# Mutating a minibinder against an HTH cro/C1-type domain-containing protein

Target, an HTH cro/C1-type domain-containing protein: MSDQIKQIAERLRGLRDVLELTSQEVAESCQLTVEEYLGMESGEKDISVSALQKIARKYGIALDVLMFGEEPKMSAYFLTRCGTGVSVERTKAYKYESLASGFRGRKVDPFIVTVEPKPEDTPIYFNSHEGQEFNLVIEGRMLLNINGKELILNPGDSLYFDSAQPHGMMALDGKTVKFLAVIM

Starting minibinder, 90 residues: SLLNIIKVRFYGIKGGRLSYRSPRTVKAKSERDRRELEELLRQHKKVLREYFRYRERNGIDDPDDPEVQRLAREAEELLERIDRLVRRQD

Co-folded model of the target and the binder:
Amino acid sequence: MSDQIKQIAERLRGLRDVLELTSQEVAESCQLTVEEYLGMESGEKDISVSALQKIARKYGIALDVLMFGEEPKMSAYFLTRCGTGVSVERTKAYKYESLASGFRGRKVDPFIVTVEPKPEDTPIYFNSHEGQEFNLVIEGRMLLNINGKELILNPGDSLYFDSAQPHGMMALDGKTVKFLAVIM
Amino acid sequence: SLLNIIKVRFYGIKGGRLSYRSPRTVKAKSERDRRELEELLRQHKKVLREYFRYRERNGIDDPDDPEVQRLAREAEELLERIDRLVRRQD
Repeated sequence: MSDQIKQIAERLRGLRDVLELTSQEVAESCQLTVEEYLGMESGEKDISVSALQKIARKYGIALDVLMFGEEPKMSAYFLTRCGTGVSVERTKAYKYESLASGFRGRKVDPFIVTVEPKPEDTPIYFNSHEGQEFNLVIEGRMLLNINGKELILNPGDSLYFDSAQPHGMMALDGKTVKFLAVIM
Repeated sequence: SLLNIIKVRFYGIKGGRLSYRSPRTVKAKSERDRRELEELLRQHKKVLREYFRYRERNGIDDPDDPEVQRLAREAEELLERIDRLVRRQD
């Protein structure tokens, strides 16, 4: 953790040096106090992700680049321990935990997705996105509706599909469902 | 000597966005190589500043914008030259 904080601080200092900006210019341009920004550059304090997002947006640099760098050394692997995936918001309907957020150059995005049971008459939330998706049910029973077809997936069942087709999921039997989603 | 030690920061423009590689500390073998590296770094910083100012002045957040693409090519060419010179110091 502190090593990541120091690396982020170095990237911020480097960005400012390359663009020949003062700390005051960066702070003002990003709606931050000078004290907040200098704290971020210090390598001694926890860093606000929201503040990093403001800087990333202002200067046209990806948030992931500030947080993790674009290391020319390829990582051979990125280990995520059970239950430690980074929570992300992709939709309001489901809880997503990213399993490979720190693997630079990944060609797919693997998530653990949690679907909580809903009242019986709750309509399915439908989504679509360019690409393909692979689902593997880990726990619980899931109703998956894709392009009007209803499929019931039990633990261990998997489905590979064109994610541009409208699709949505619901937990069955009043129990939480967890599944692996690999989005491509 | 400390006069020949240069910290090289590797920022580029990929997909219309600033990209980053870990910095290197380089000990130049000669004053001529030091001056050449510093001049390339100065030119590279100028391109990155032009990229930032162009985007800010014009409200551009389009990676396919022709001027963004031109600046990206120029930045990449300078980085390649910097990288070759840095490797020659090994």

The site on the target includes a helical stretch carrying E10, R11, R13, G14, L15, D17, V18 and L19, followed by E20 in a loop. It continues over helical R57, K58, Y59, V65 and L66 and loop residues G60, I61, A62, G69 and E70. The binder faces this mixed charged and nonpolar surface with two strands and its first helix.

Every structure and every effect on binding described here is computed, not measured. Each candidate is made from the best design so far, the incumbent, and compared with it. Mutations are always in the binder.

## Candidate 1: S22N and K45R

S22, on strand 2, only grazes target E71. K45, on helix 1, forms a salt bridge with target D17 and rests against V18.

Predicted binding is essentially unchanged, and the starting design remains the incumbent. N22 has no steady partner, while R45 loses the salt bridge and just brushes target V18. Keeping a positive charge here may be enough, though the paired mutation leaves that uncertain.

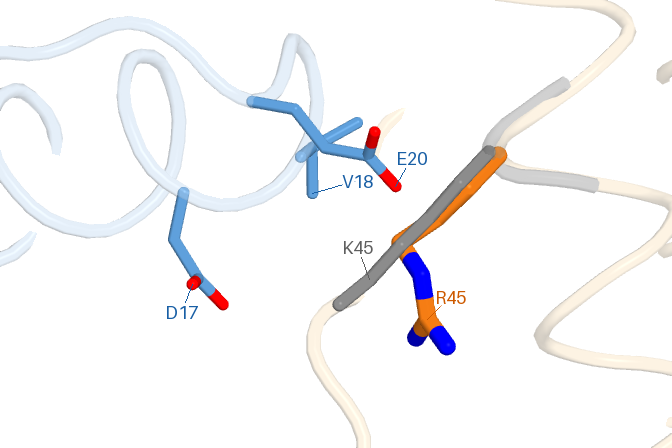
K45R beside target D17, V18 and E20, with the old side chain in gray, the new one in orange and target residues in blue. Throughout, dashed lines are the polar contacts of just the one model drawn; the text goes by what most predictions agree on, which may be fewer bonds.

## Candidate 2: L48Y

L48, on helix 1, makes a nonpolar contact with target V18.

The calculation disfavors tyrosine, so leucine stays. The candidate has no reliable placement on the target from which to read contacts. A plausible inference is that the larger, polar-tipped ring fits poorly where leucine sat.

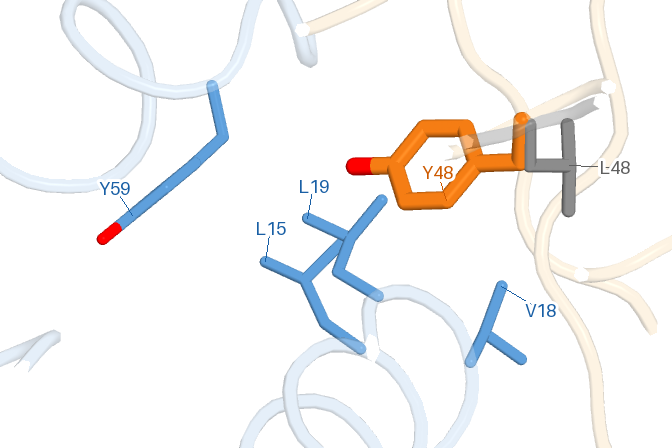
L48Y laid onto the earlier design's pose, with target L15, V18, L19 and Y59.

## Candidate 3: S19N

S19, on strand 2, makes only glancing contact with target E70.

The score does not separate this candidate from the incumbent, which is retained. N19 lightly touches target V65. Elsewhere, binder K7 and R9 lose their salt bridges to target E10 and D17 respectively, and binder Y11 trades its hydrogen bond to the target's L15 backbone for contact with I61. These changes appear either to be minor or to cancel.

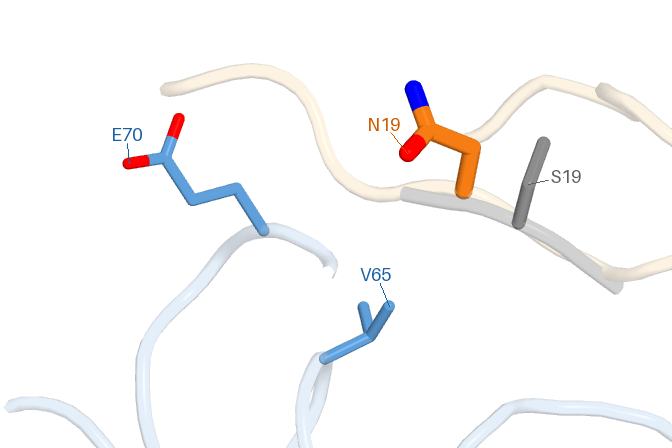
S19N with target V65 and E70.

## Candidate 4: Y11K and R17V

Y11, on strand 1, lies against target G14, L15 and V18 and hydrogen-bonds to the backbone of R11 and L15. R17, on strand 2, leans on target G60.

The pair is predicted to destabilize the complex severely and is dropped. No dependable bound arrangement emerges. Replacing an aromatic ring with a charged chain in a nonpolar patch is a likely cost, but the loss cannot be divided between the mutations.

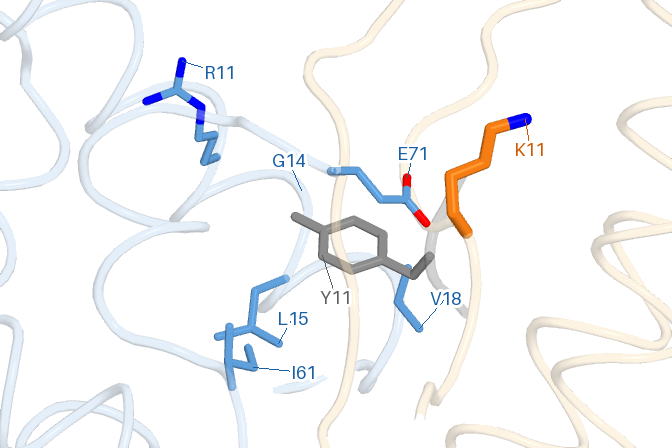
Y11K among target R11, G14, L15, V18, I61 and E71.

## Candidate 5: R9Y

R9, on strand 1, forms salt bridges with target E10 and D17 and lies over G14.

The predicted gain is large, and R9Y enters the incumbent. Y9 gives up the salt bridges and settles against target G14 and D17. Binder P23 now reaches target E10 and binder K45 reaches target E20, while binder Y11 gains target I61 and loses its bond to the L15 backbone. Glycine leaves a flat, exposed patch on a helix, and a ring probably covers it better than a flexible arginine does.

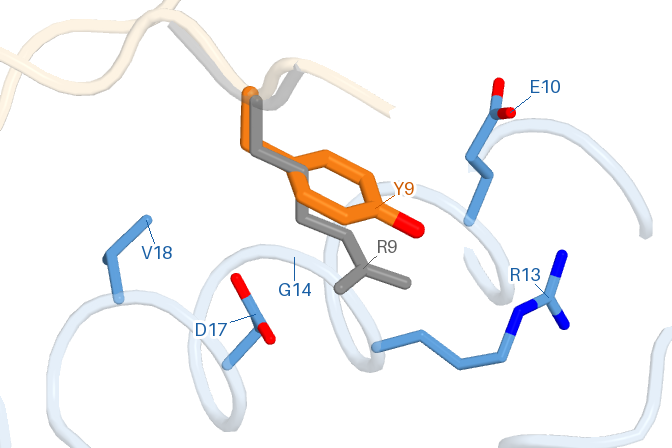
R9Y with target E10, R13, G14, D17 and V18, the old binder laid onto the new pose.

## Candidate 6: Y20F

Y20, on strand 2, sits against target R11 and G69. The mutation removes only its hydroxyl.

Predicted binding is sharply reduced, and tyrosine is kept. The binder shifts on the target: F20 still meets target R11, leaves G69 and forms a backbone-to-backbone hydrogen bond with E70. The hydroxyl may help seat the ring, although no specific contact accounts for so large an effect.

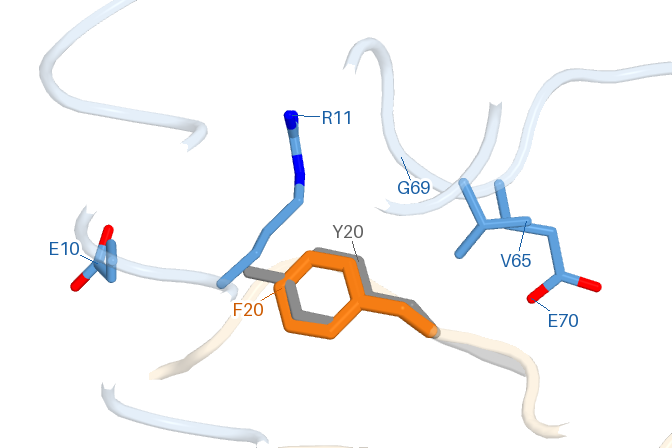
Y20F near target E10, R11, V65, G69 and E70.

## Candidate 7: Y51F

Y51, on helix 1, is only just in reach of target G60.

Phenylalanine is superior by the score, so Y51F joins R9Y in the incumbent. F51 makes no lasting contact with the target, and binder R55 loses a hydrogen bond to the backbone of target R57. The contacts do not explain the gain.

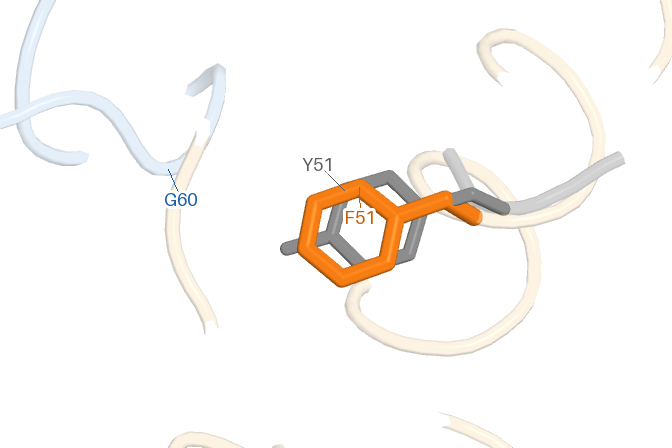
Y51F beside target G60.

## Candidate 8: L85F

L85, on helix 2, has no steady partner on the target.

The calculation is indifferent to the mutation, and the incumbent stands. F85 does not engage the target either, which probably explains why its extra bulk matters little.

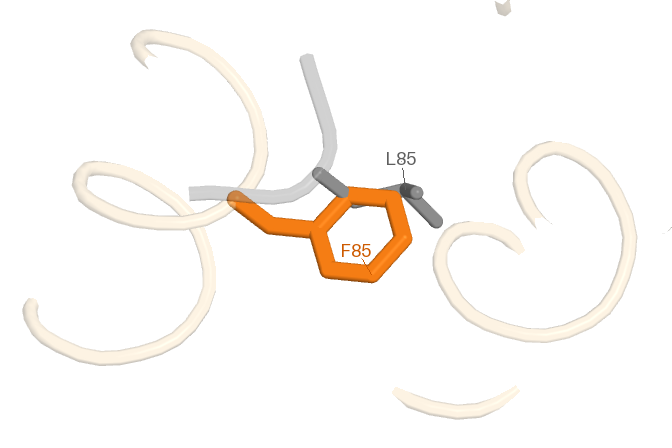
L85F, with no target residue close enough to draw.

## Candidate 9: R17L

R17, the strand 2 residue lying against target G60, now changes alone.

A large predicted loss follows, and arginine stays. The candidate cannot be placed on the target with confidence. Arginine's long, unbranched chain or its charge may suit this loop better than a branched nonpolar group does. That would also fit the loss in candidate 4, which included R17V.

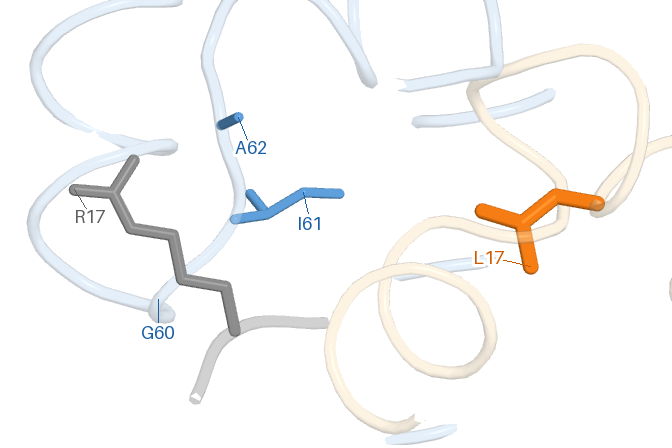
R17L laid onto the earlier design's pose, with target G60, I61 and A62.

## Candidate 10: K45Q

In the incumbent, K45 contacts target D17, V18 and E20 and forms a salt bridge with D17.

Glutamine is strongly disfavored by the calculation and is not kept. Q45 hydrogen-bonds to target D17 through both that residue's side chain and its backbone, and still meets V18 and E20. Neutral hydrogen bonds apparently cannot replace a positive charge beside these acidic residues, a reading consistent with the tolerance of arginine in candidate 1.

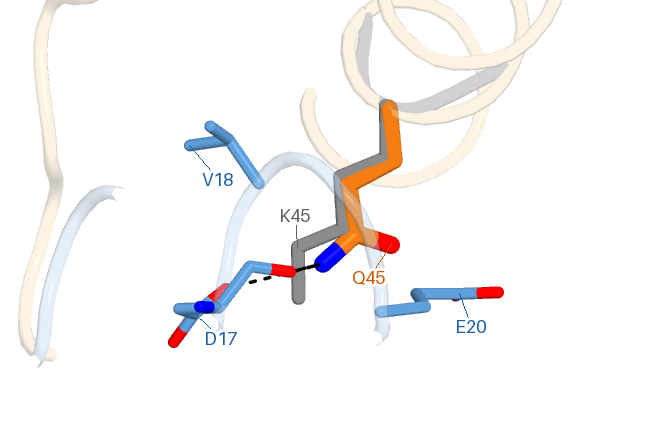
K45Q with target D17, V18 and E20, the old binder laid onto the new pose.

## Candidate 11: P23S and F52V

P23, on strand 2, touches target E10. F52, on helix 1, lies against target K58 and Y59.

Together the mutations are predicted to stabilize the complex, and both are carried forward. S23 hydrogen-bonds to target E10, while V52 keeps target Y59 and exchanges K58 for L19. Binder Y9 extends onto target E10 and R13, and binder K14 gains a salt bridge with target E70. A donor for the glutamate and a more compact nonpolar side chain could each improve the fit, but neither is tested alone.

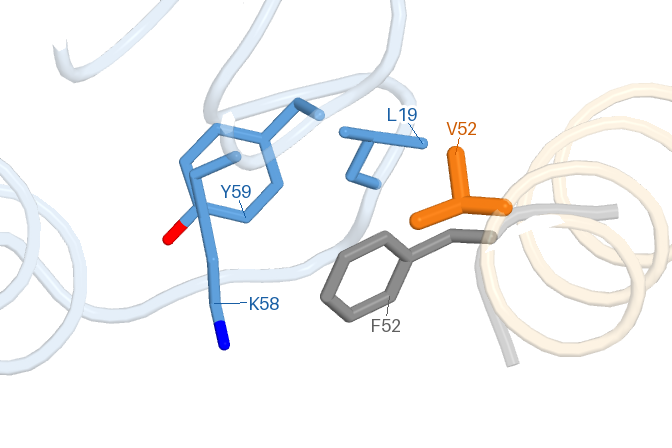
F52V with target L19, K58 and Y59.

## Candidate 12: Y11W and R49F

Y11 contacts target G14, L15, V18 and I61 and hydrogen-bonds to the R11 backbone. R49, on helix 1, lies along target L19 and E20 and forms a salt bridge with E20.

This candidate is far inferior by the score, leaving the incumbent in place. W11 spreads onto target R11 and V65 but lacks the hydrogen bond. F49 loses the salt bridge and scarcely reaches target L19, while binder S19 picks up target E70. Either lost polar interaction could be responsible, and the broader contact of tryptophan does not rescue the pair.

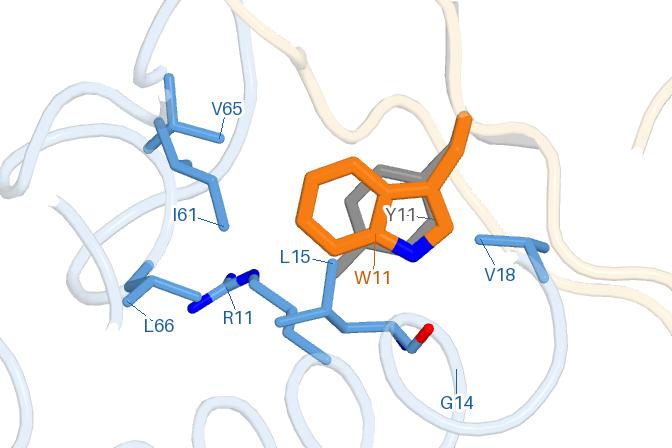
Y11W among target R11, G14, L15, V18, I61, V65 and L66.

## Candidate 13: V86L

V86, on helix 2, makes no persistent contact with the target.

There is no appreciable predicted gain or loss, so valine remains. L86 also stays off the interface, where a conservative exchange would be expected to matter little.

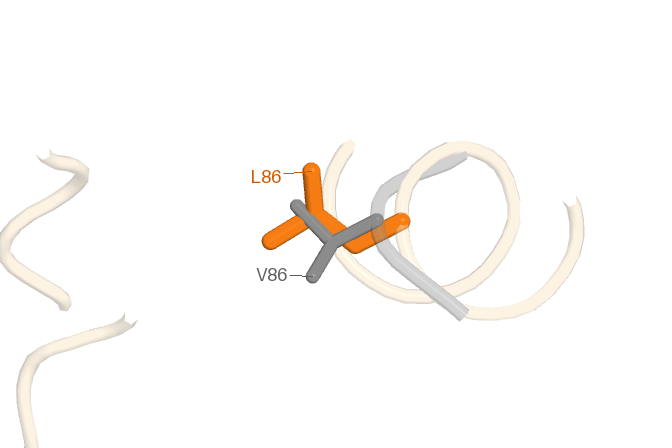
V86L, with no target residue near enough to show.

## Candidate 14: K7H and Y20A

K7, on strand 1, forms a salt bridge with target E10. Y20 now rests on target R11 and shares a backbone hydrogen bond with E70.

Predicted binding is greatly reduced, and neither mutation is retained. H7 holds target E10 by a hydrogen bond, and A20 merely skims target V65 and G69. Binder Y9, Y11 and R55 gain hydrogen bonds to target E10, the L15 backbone and the R57 backbone respectively. Against that, binder Y9 loses target R13, Y11 loses target I61, and K14 loses its salt bridge to target E70. Given the Y20F result, removing the tyrosine is a likely cause, though K7H may contribute.

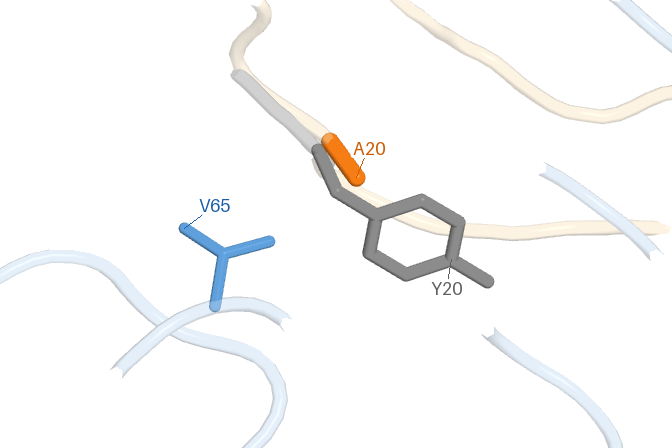
Y20A with target V65, the old binder laid onto the new pose.

## Candidate 15: K45L

K45 still pairs its charge with target D17 and lies against V18 and E20.

Leucine is predicted to destabilize the complex substantially, so lysine stays. L45 keeps target V18 and E20 but loses D17. Binder R49 also releases target E20, salt bridge included, and bonds to the L19 backbone, while binder L18 gains packing against target G60. As with glutamine, the missing positive charge is the likely problem.

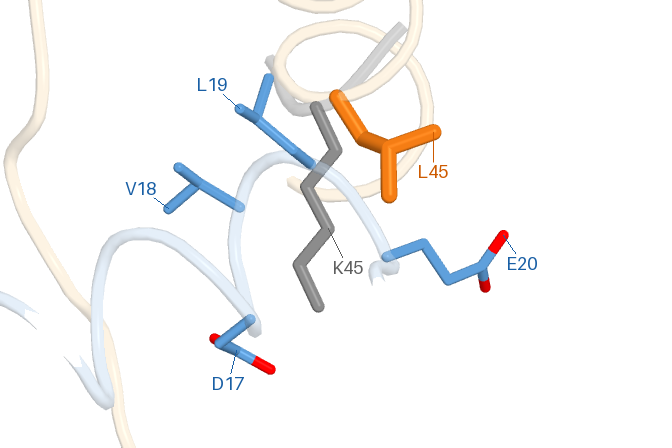
K45L beside target D17, V18, L19 and E20.

## Candidate 16: Y9Q and Y20D

Y9 covers target E10, R13, G14 and D17. Y20 meets target R11 and pairs its backbone with that of E70.

The calculation heavily disfavors the pair, and the incumbent holds. Q9 contacts only target V18, and D20 only target V65. Binder K14 loses its salt bridge to target E70, S23 its hydrogen bond to target E10, and K45 its packing against target D17. Losing both rings probably loosens the strands' fit, although their separate shares are unknown.

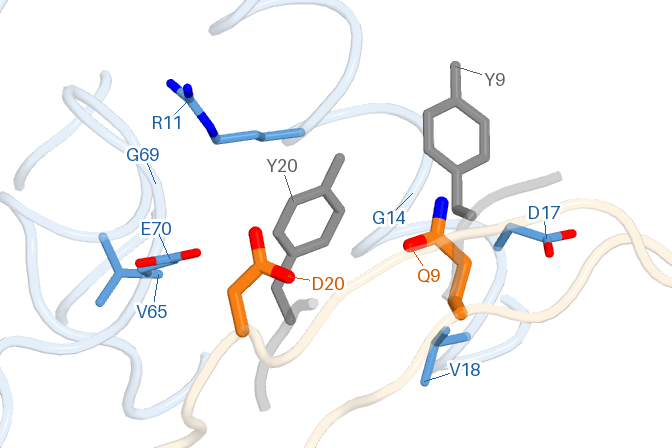
Y9Q and Y20D with target R11, G14, D17, V18, V65, G69 and E70.

## Candidate 17: E56W

E56, on helix 1, forms a salt bridge with target K58.

The candidate is about level with the incumbent by the score and is not adopted. W56 lies against target K58 and Y59 and hydrogen-bonds to the K58 backbone. These contacts may roughly repay the lost salt bridge.

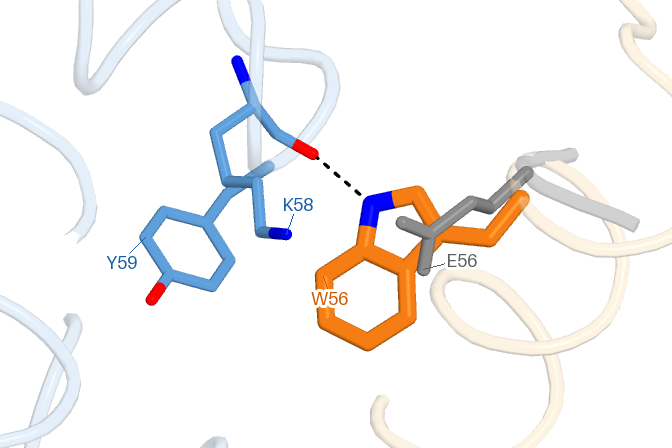
E56W with target K58 and Y59.

## Candidate 18: L48R

L48 continues to sit against target V18.

Arginine brings a large predicted loss, and leucine is retained. R48 still touches target V18, so the contacts alone do not explain the result. Placing a charge against a nonpolar surface is probably costly. Together with L48Y, this suggests that the position suits a moderately sized hydrophobic residue.

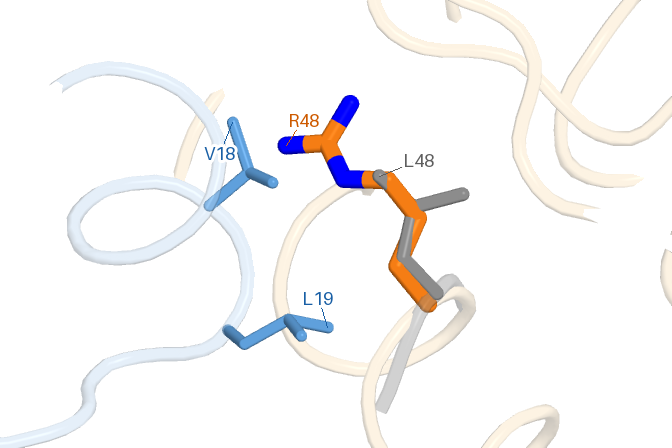
L48R beside target V18 and L19.

## The final incumbent and what the target wants

The best design of the series carries R9Y, P23S, Y51F and F52V, and its predicted binding is greatly improved over the start.

Final sequence: SLLNIIKVYFYGIKGGRLSYRSSRTVKAKSERDRRELEELLRQHKKVLREFVRYRERNGIDDPDDPEVQRLAREAEELLERIDRLVRRQD

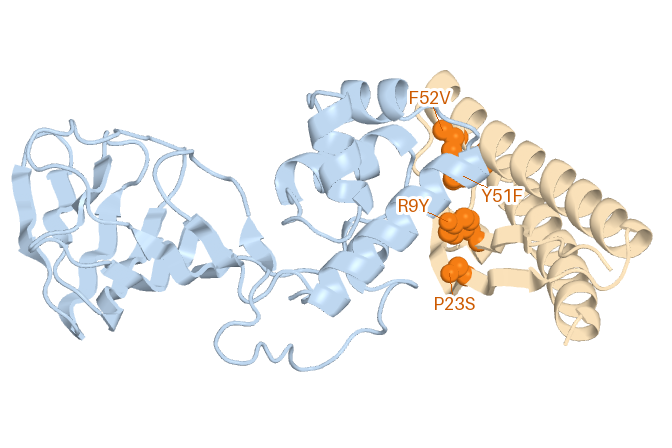
The whole final complex, with the target in pale blue, the binder in pale orange and side chains that differ from the start as orange spheres.

The predictions favor tyrosines on the binder's strands. At position 9, a ring over target G14 is much preferred to a salt-bridging arginine. Y11 combines nonpolar contact around target L15, V18 and I61 with a hydrogen bond to the target backbone, although it is only ever mutated alongside another residue. At position 20, beside target R11, even phenylalanine is a poor substitute. Along the target's G60 loop, the calculation prefers arginine to leucine at binder position 17, next to the backbone hydrogen bond made by binder L18.

On helix 1, the predictions favor a positive charge at position 45 near target D17 and E20, and leucine at 48 against target V18. Binder R49 adds a salt bridge to target E20, though its own worth is not isolated. Binder S23 and V52 are favored as a pair, and F51 for reasons the contacts do not reveal. The mutations tried at binder positions 19, 56, 85 and 86 make little predicted difference.

The changes to avoid, by these predictions, are replacing the strand tyrosines, neutralizing position 45, putting a branched nonpolar residue at 17, and introducing a bulky polar or charged side chain at 48.